Single-residue replacements in a minibinder against a bacterial prophage protein

The target is a prophage protein from bacteria.

Target sequence: MLAGFNNNIVYRNDTYHVQTENGGPTNPVISTVIYRKGAVVASKKLPYADIMKDESADDTVKQLMENQHKNMIKALMSGRLNV

Starting binder sequence: SVLVLLLEDLEDLDEFGDIIAEDLPGEDREIIEFYIKQIIKLLKGLSKKNRRKILRFIQAGFSGEEFDDAEDIIEYLRLVLKLAKKFLEKEEKQ

This is the structural model for those sequences.
Amino acid sequence: MLAGFNNNIVYRNDTYHVQTENGGPTNPVISTVIYRKGAVVASKKLPYADIMKDESADDTVKQLMENQHKNMIKALMSGRLNV
Amino acid sequence: SVLVLLLEDLEDLDEFGDIIAEDLPGEDREIIEFYIKQIIKLLKGLSKKNRRKILRFIQAGFSGEEFDDAEDIIEYLRLVLKLAKKFLEKEEKQ
Repeated sequence: MLAGFNNNIVYRNDTYHVQTENGGPTNPVISTVIYRKGAVVASKKLPYADIMKDESADDTVKQLMENQHKNMIKALMSGRLNV
Repeated sequence: SVLVLLLEDLEDLDEFGDIIAEDLPGEDREIIEFYIKQIIKLLKGLSKKNRRKILRFIQAGFSGEEFDDAEDIIEYLRLVLKLAKKFLEKEEKQ
């Protein structure tokens, strides 16, 4: 389990928790999940096993995580996630 | 909802590049098209099986509607190009 990204975002009077994690070598998937009141309202998974399984700590994987995290927050705030 | 183009070969990726750049300013469009063409050039050096692995990764990264502007698209494509280079290096060492 590797360090991830977390933000609380206020949108239309609700607070959303946006969490992006890297499952590491045992689960080589970048996962972003958005919660509202403890329930999952949106998610995105980016599997990288076929490409970079042994490089889960590589800076490129961290940059992919940051990019996905930022984009999911932008999508939430623009209303594109249908939450 | 999101319309998803299946990326099964390099022609699909070229068409995908046109689609994602369609409504962007000319400068941003040219940069996106440049990165797509560079990725295609690298993928030609891979077996069809391994080429498909990279194409599936590209498609997974563009799933949904999370990309808001050209800067985010360009950054993702830059990272994909970096991954493709690393993957080609590993295949050549096998």

All structures and outcomes described here are computed predictions, not measurements, and real binding may differ.

1. Variant p.Leu79Ala shortens a leucine in binder helix 4 that rests against target Gln63 and Leu64. It is a poorer predicted binder than the starting design, which remains the current lead. Ala79 reaches only Leu64, and binder Lys82 loses target Thr60, although binder Glu75 gains a salt bridge to target Lys70. A methyl group probably leaves too much space unfilled against the target helix.

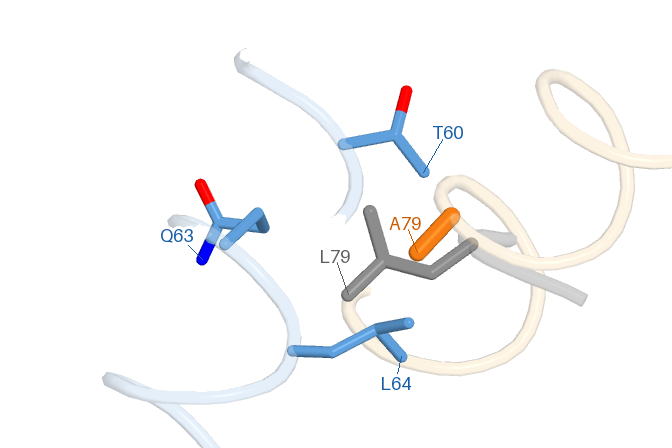
The p.Leu79Ala site, with the old side chain in gray, the new one in orange, and target Thr60, Gln63 and Leu64 in blue. Each close-up shows one of several predicted models, with close polar atoms joined by dashes; the text goes by what most predictions agree on, which may be fewer bonds.

2. In p.Glu66Arg, the charge is reversed at a binder loop residue that forms a salt bridge with target Lys44 and touches target Met72. Predicted binding is essentially unchanged, and the replacement is not kept. Arg66 only grazes target Asn71 and Arg80, which suggests that the original salt bridge brings little net benefit.

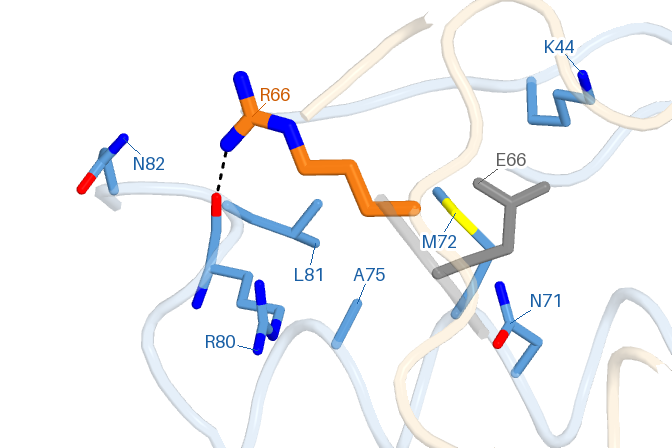
Replacement p.Glu66Arg, shown with target Lys44, Asn71, Met72 and Arg80.

3. Replacement p.Phe87Trp enlarges a ring in binder helix 4 that lies against target Ile51. Predicted binding is reduced, so phenylalanine stays. Trp87 touches target Asp50, Ile51 and Lys53, and new polar contacts form elsewhere, but binder loop residues Ser63, Phe67 and Asp68 lose contact with target Lys44, Asn71 and Lys74, respectively. The larger ring may shift the binder at the loop's expense.

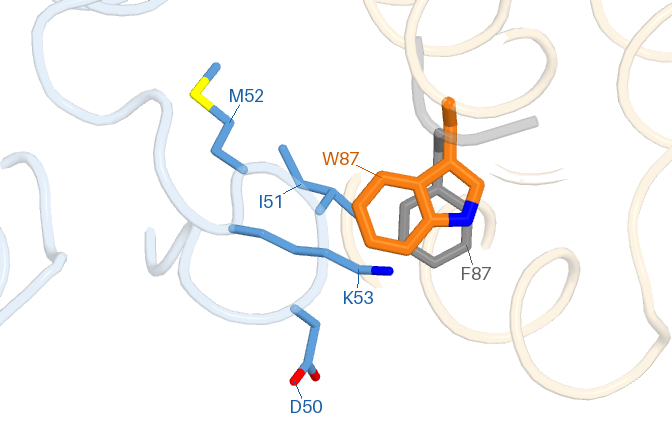
Replacement p.Phe87Trp beside target Asp50, Ile51, Met52 and Lys53.

4. Variant p.Glu75Thr puts a short, neutral side chain in binder helix 4, where glutamate only brushes target Asn67. Predicted binding stays about level, and the current lead stands. Thr75 has the same marginal contact, while binder Ser63 loses its backbone hydrogen bond to target Lys44. The position seems too peripheral to matter much.

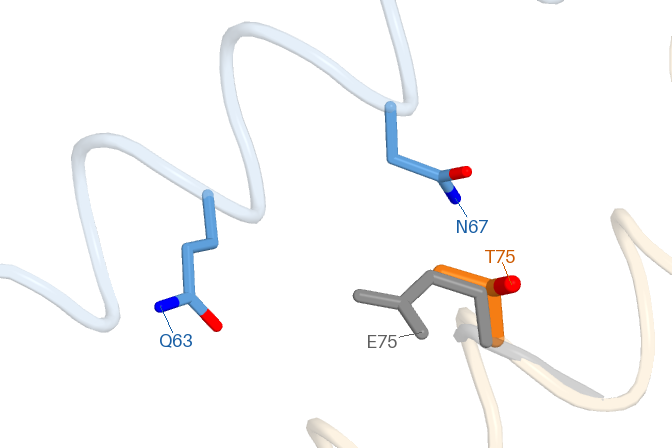
The p.Glu75Thr site with target Gln63 and Asn67.

5. With p.Glu75Met, the same binder glutamate at the edge of target Asn67 becomes long and nonpolar. There is no appreciable change in predicted binding, and glutamate is retained. Met75 scarcely reaches Asn67, and binder Asp68 loses contact with target Lys74. Methionine apparently finds no hydrophobic surface to cover here.

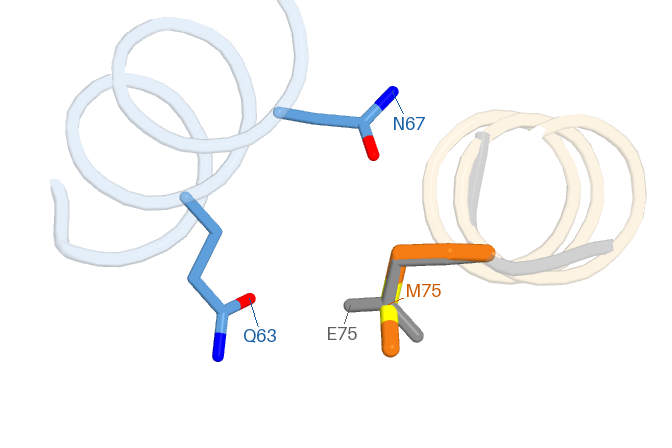
The p.Glu75Met site with target Gln63 and Asn67.

6. Variant p.Leu79Trp places a bulky aromatic group where the binder leucine meets target Gln63 and Leu64. It is a far poorer predicted binder and is dropped. Trp79 contacts target Ile51, Thr60 and Leu64, while binder Phe57 and Lys82 lose target Tyr48 and Thr60, respectively. Taken with the alanine result, this suggests a space of limited size that leucine fills and tryptophan crowds.

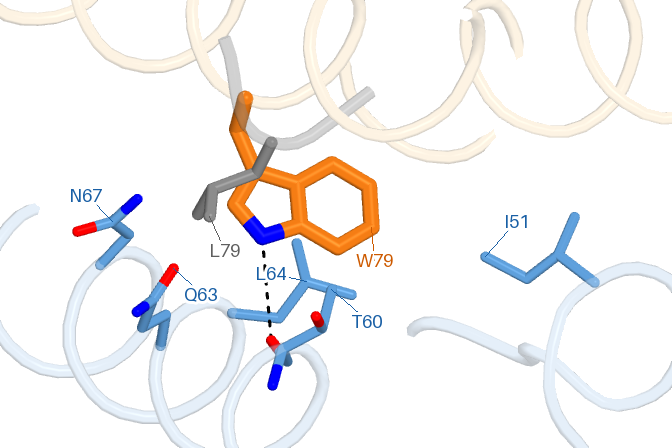
Replacement p.Leu79Trp among target Ile51, Thr60, Gln63, Leu64 and Asn67.

7. Replacement p.Glu66Ala trims the binder loop glutamate that pairs with target Lys44 and lies against target Met72. Predicted binding is improved, and this variant becomes the current lead. Ala66 makes only glancing contact with target Lys44, Asn71 and Arg80. Binder Glu75 gains a salt bridge to target Lys70, but this also appears in both Leu79 variants above and is not a sufficient explanation. Since arginine brings no gain, a small residue may spare the loop the cost of confining a long, charged side chain.

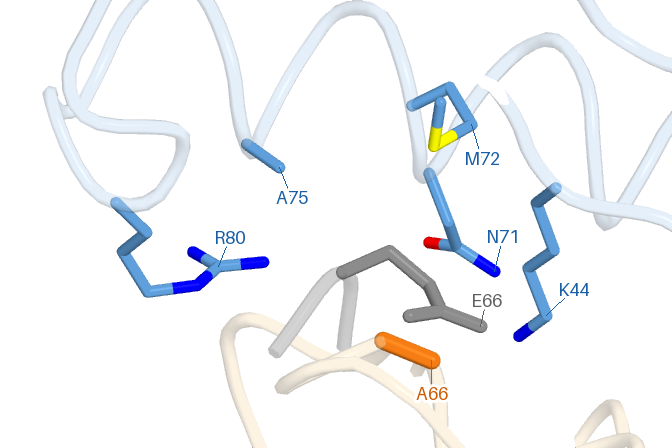
Replacement p.Glu66Ala with target Lys44, Asn71, Met72, Ala75 and Arg80.

8. In p.Lys90Arg, arginine takes the place of a lysine in binder helix 4 that forms a salt bridge with target Glu55. The result is a better predicted binder, making p.Glu66Ala + p.Lys90Arg the current lead. Arg90 keeps the salt bridge and also lies against Glu55, and binder Lys82 regains target Thr60. The broad guanidinium group probably engages this acidic loop residue more fully than an amine does.

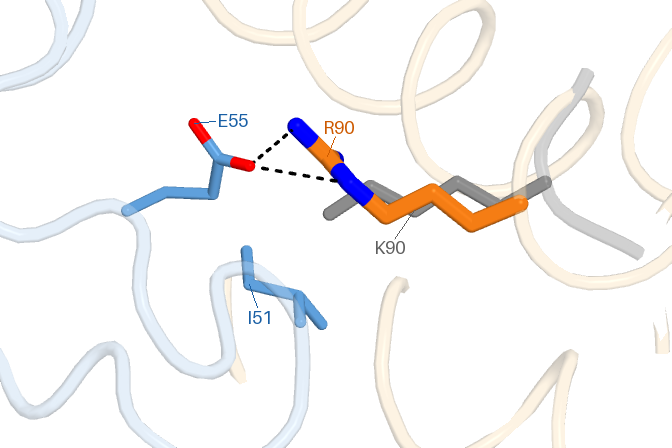
The p.Lys90Arg site with target Ile51 and Glu55.

9. Variant p.Leu83Ile moves the branch point of a side chain in binder helix 4 that touches target Met52, Thr60 and Leu64. Predicted binding is about the same, so leucine is kept. Ile83 trades Leu64 for target Ile51, which binder Ile54 no longer touches, and the binder loop gains polar contacts. Either isomer seems able to cover this largely nonpolar patch.

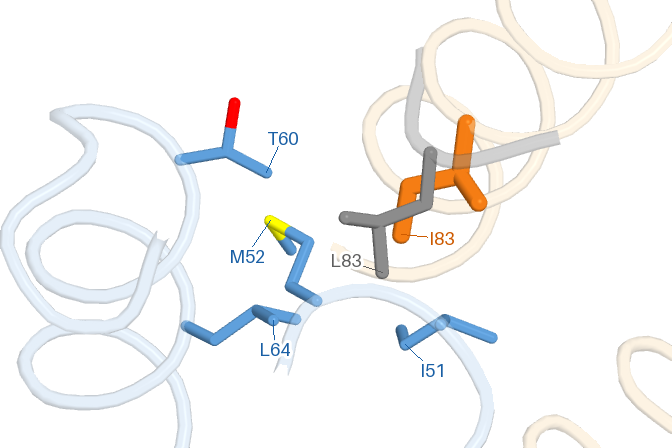
Replacement p.Leu83Ile among target Ile51, Met52, Thr60 and Leu64.

10. Replacement p.Lys86Met removes the charge from a residue in binder helix 4 that has a salt bridge to target Asp58 and a hydrogen bond to target Thr60. This reduces predicted binding and is not carried forward. Met86 makes neither bond and hardly reaches Asp58, although binder Lys82 now hydrogen bonds to Thr60. As methionine is similar in size to lysine, the missing charged amine is the likely cause.

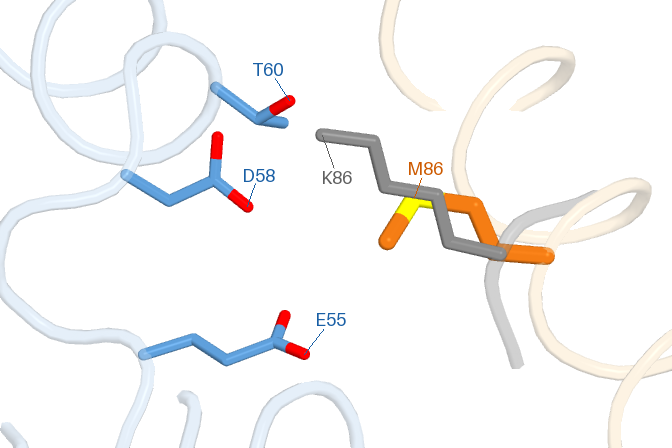
Replacement p.Lys86Met with target Glu55, Asp58 and Thr60.

11. With p.Leu79Ile, the binder residue against target Gln63 and Leu64 changes shape but not size. The variant is a comparable predicted binder, and the current lead stands. Ile79 keeps both contacts and adds target Asn67. Set beside alanine and tryptophan, it suggests that moderate hydrophobic bulk matters more here than exact branching.

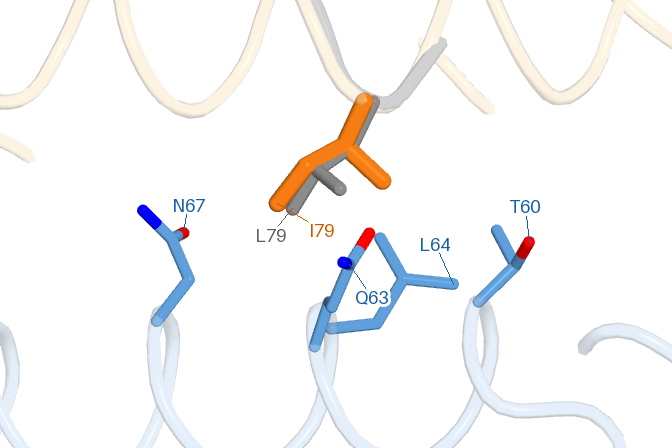
The p.Leu79Ile site with target Thr60, Gln63, Leu64 and Asn67.

12. Variant p.Phe57Met substitutes a flexible chain for a ring in binder helix 3 that sits among target Leu46, Tyr48, Ile51 and Leu64. Predicted binding is largely unaffected, and phenylalanine remains. Met57 keeps only Leu46 and Tyr48, but binder Lys53 gains a salt bridge to target Asp50, and binder Ala60 and Tyr76 reach target Pro47 and Leu46, respectively. These gains may offset the losses, which include some contacts of binder Ile54 and Asp72.

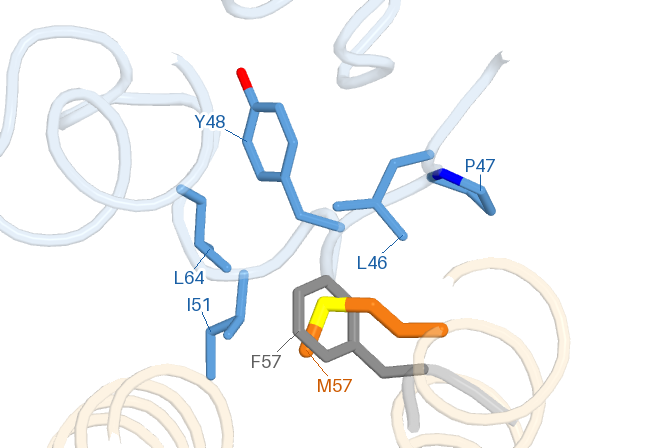
Replacement p.Phe57Met among target Leu46, Pro47, Tyr48, Ile51 and Leu64.

13. In p.Phe67Leu, a smaller side chain replaces the binder loop ring that leans on target Asn71. Little changes in predicted binding, and the variant is set aside. Leu67 only skims target Asn67 and Asn71, while binder Ala66 now touches target Asn71 and Met72 and forms a backbone hydrogen bond with target Arg80. The loop appears to compensate by resettling.

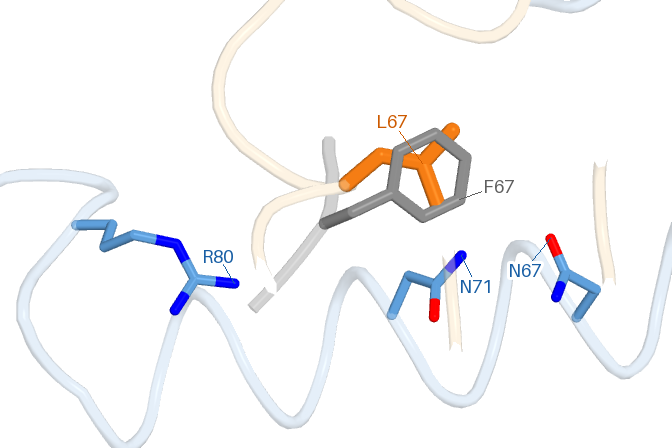
Replacement p.Phe67Leu with target Asn67, Asn71 and Arg80.

14. Replacement p.Arg90Gln exchanges the binder arginine paired with target Glu55 for a shorter, neutral amide. Predicted binding is reduced, so arginine stays. Gln90 has no consistent contact with the target. The comparison with lysine and arginine implies that this position needs reach and positive charge, though it does not separate the two.

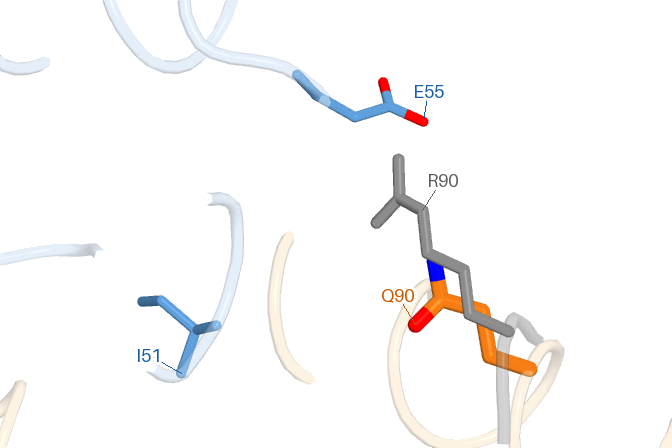
The p.Arg90Gln site with target Ile51 and Glu55.

15. Variant p.Phe87Met replaces the binder ring on target Ile51 with an unbranched, nonpolar chain. Its predicted binding roughly matches that of the current lead, which is retained. Met87 still touches Ile51, with a mix of contacts gained and lost elsewhere. A ring thus seems unnecessary, and methionine may cover Ile51 without the disruptive bulk of tryptophan.

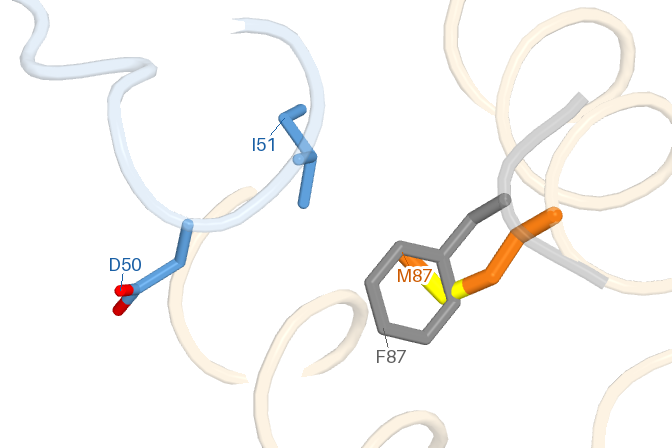
Replacement p.Phe87Met beside target Asp50 and Ile51.

16. With p.Asp68Tyr, a neutral aromatic residue replaces a binder loop aspartate that touches target Lys74 and forms a salt bridge with target Arg80. Predicted binding is greatly reduced, and aspartate is kept. Tyr68 rests on Arg80 without the salt bridge or the Lys74 contact, and binder Asp72 and Glu75 both lose their salt bridges to target Lys70. Lost charge, added bulk or both probably unsettle the pairing with this basic patch.

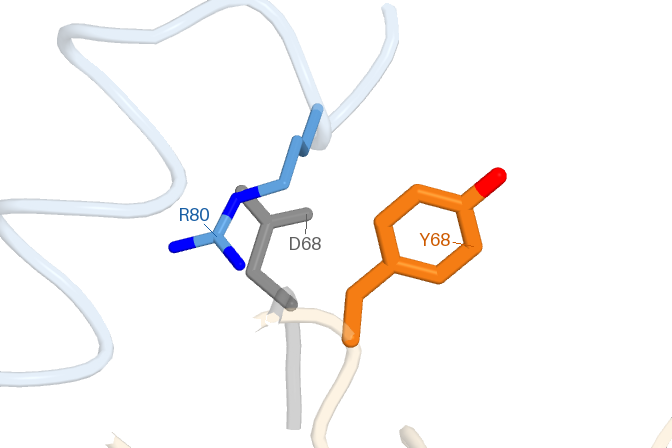
Replacement p.Asp68Tyr with target Arg80, the old binder superimposed on the new pose.

The best design overall is p.Glu66Ala + p.Lys90Arg. It is a far better predicted binder than the starting design, and its interface is modelled with confidence.

Final binder sequence: SVLVLLLEDLEDLDEFGDIIAEDLPGEDREIIEFYIKQIIKLLKGLSKKNRRKILRFIQAGFSGEAFDDAEDIIEYLRLVLKLAKKFLEREEKQ

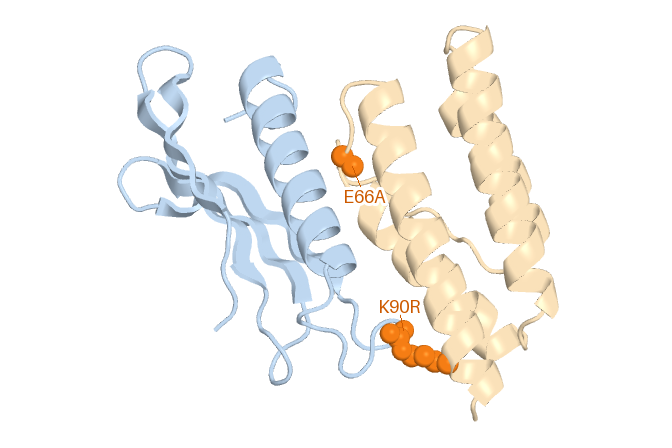
The final complex, with the target in pale blue, the binder in pale orange, and the side chains of p.Glu66Ala + p.Lys90Arg as orange spheres.

Against this target, the predictions favor a closely fitted nonpolar center flanked by complementary charges. Binder Phe57, Tyr76, Leu79, Leu83 and Phe87 cover the surface around target Ile51 and Leu64. Leucine or isoleucine suits binder positions 79 and 83, and phenylalanine or methionine suits 57 and 87. On one flank, binder Lys86 and Arg90 supply long, positive side chains for target Asp58 and Glu55. On the other, binder Asp68 and Asp72 meet target Lys70, Lys74 and Arg80. Alanine is preferred at binder position 66, while 67 and 75 tolerate the replacements tried. The predictions argue against tryptophan at binder positions 79 and 87, alanine at 79, and neutral replacements for the charged residues at 68, 86 and 90.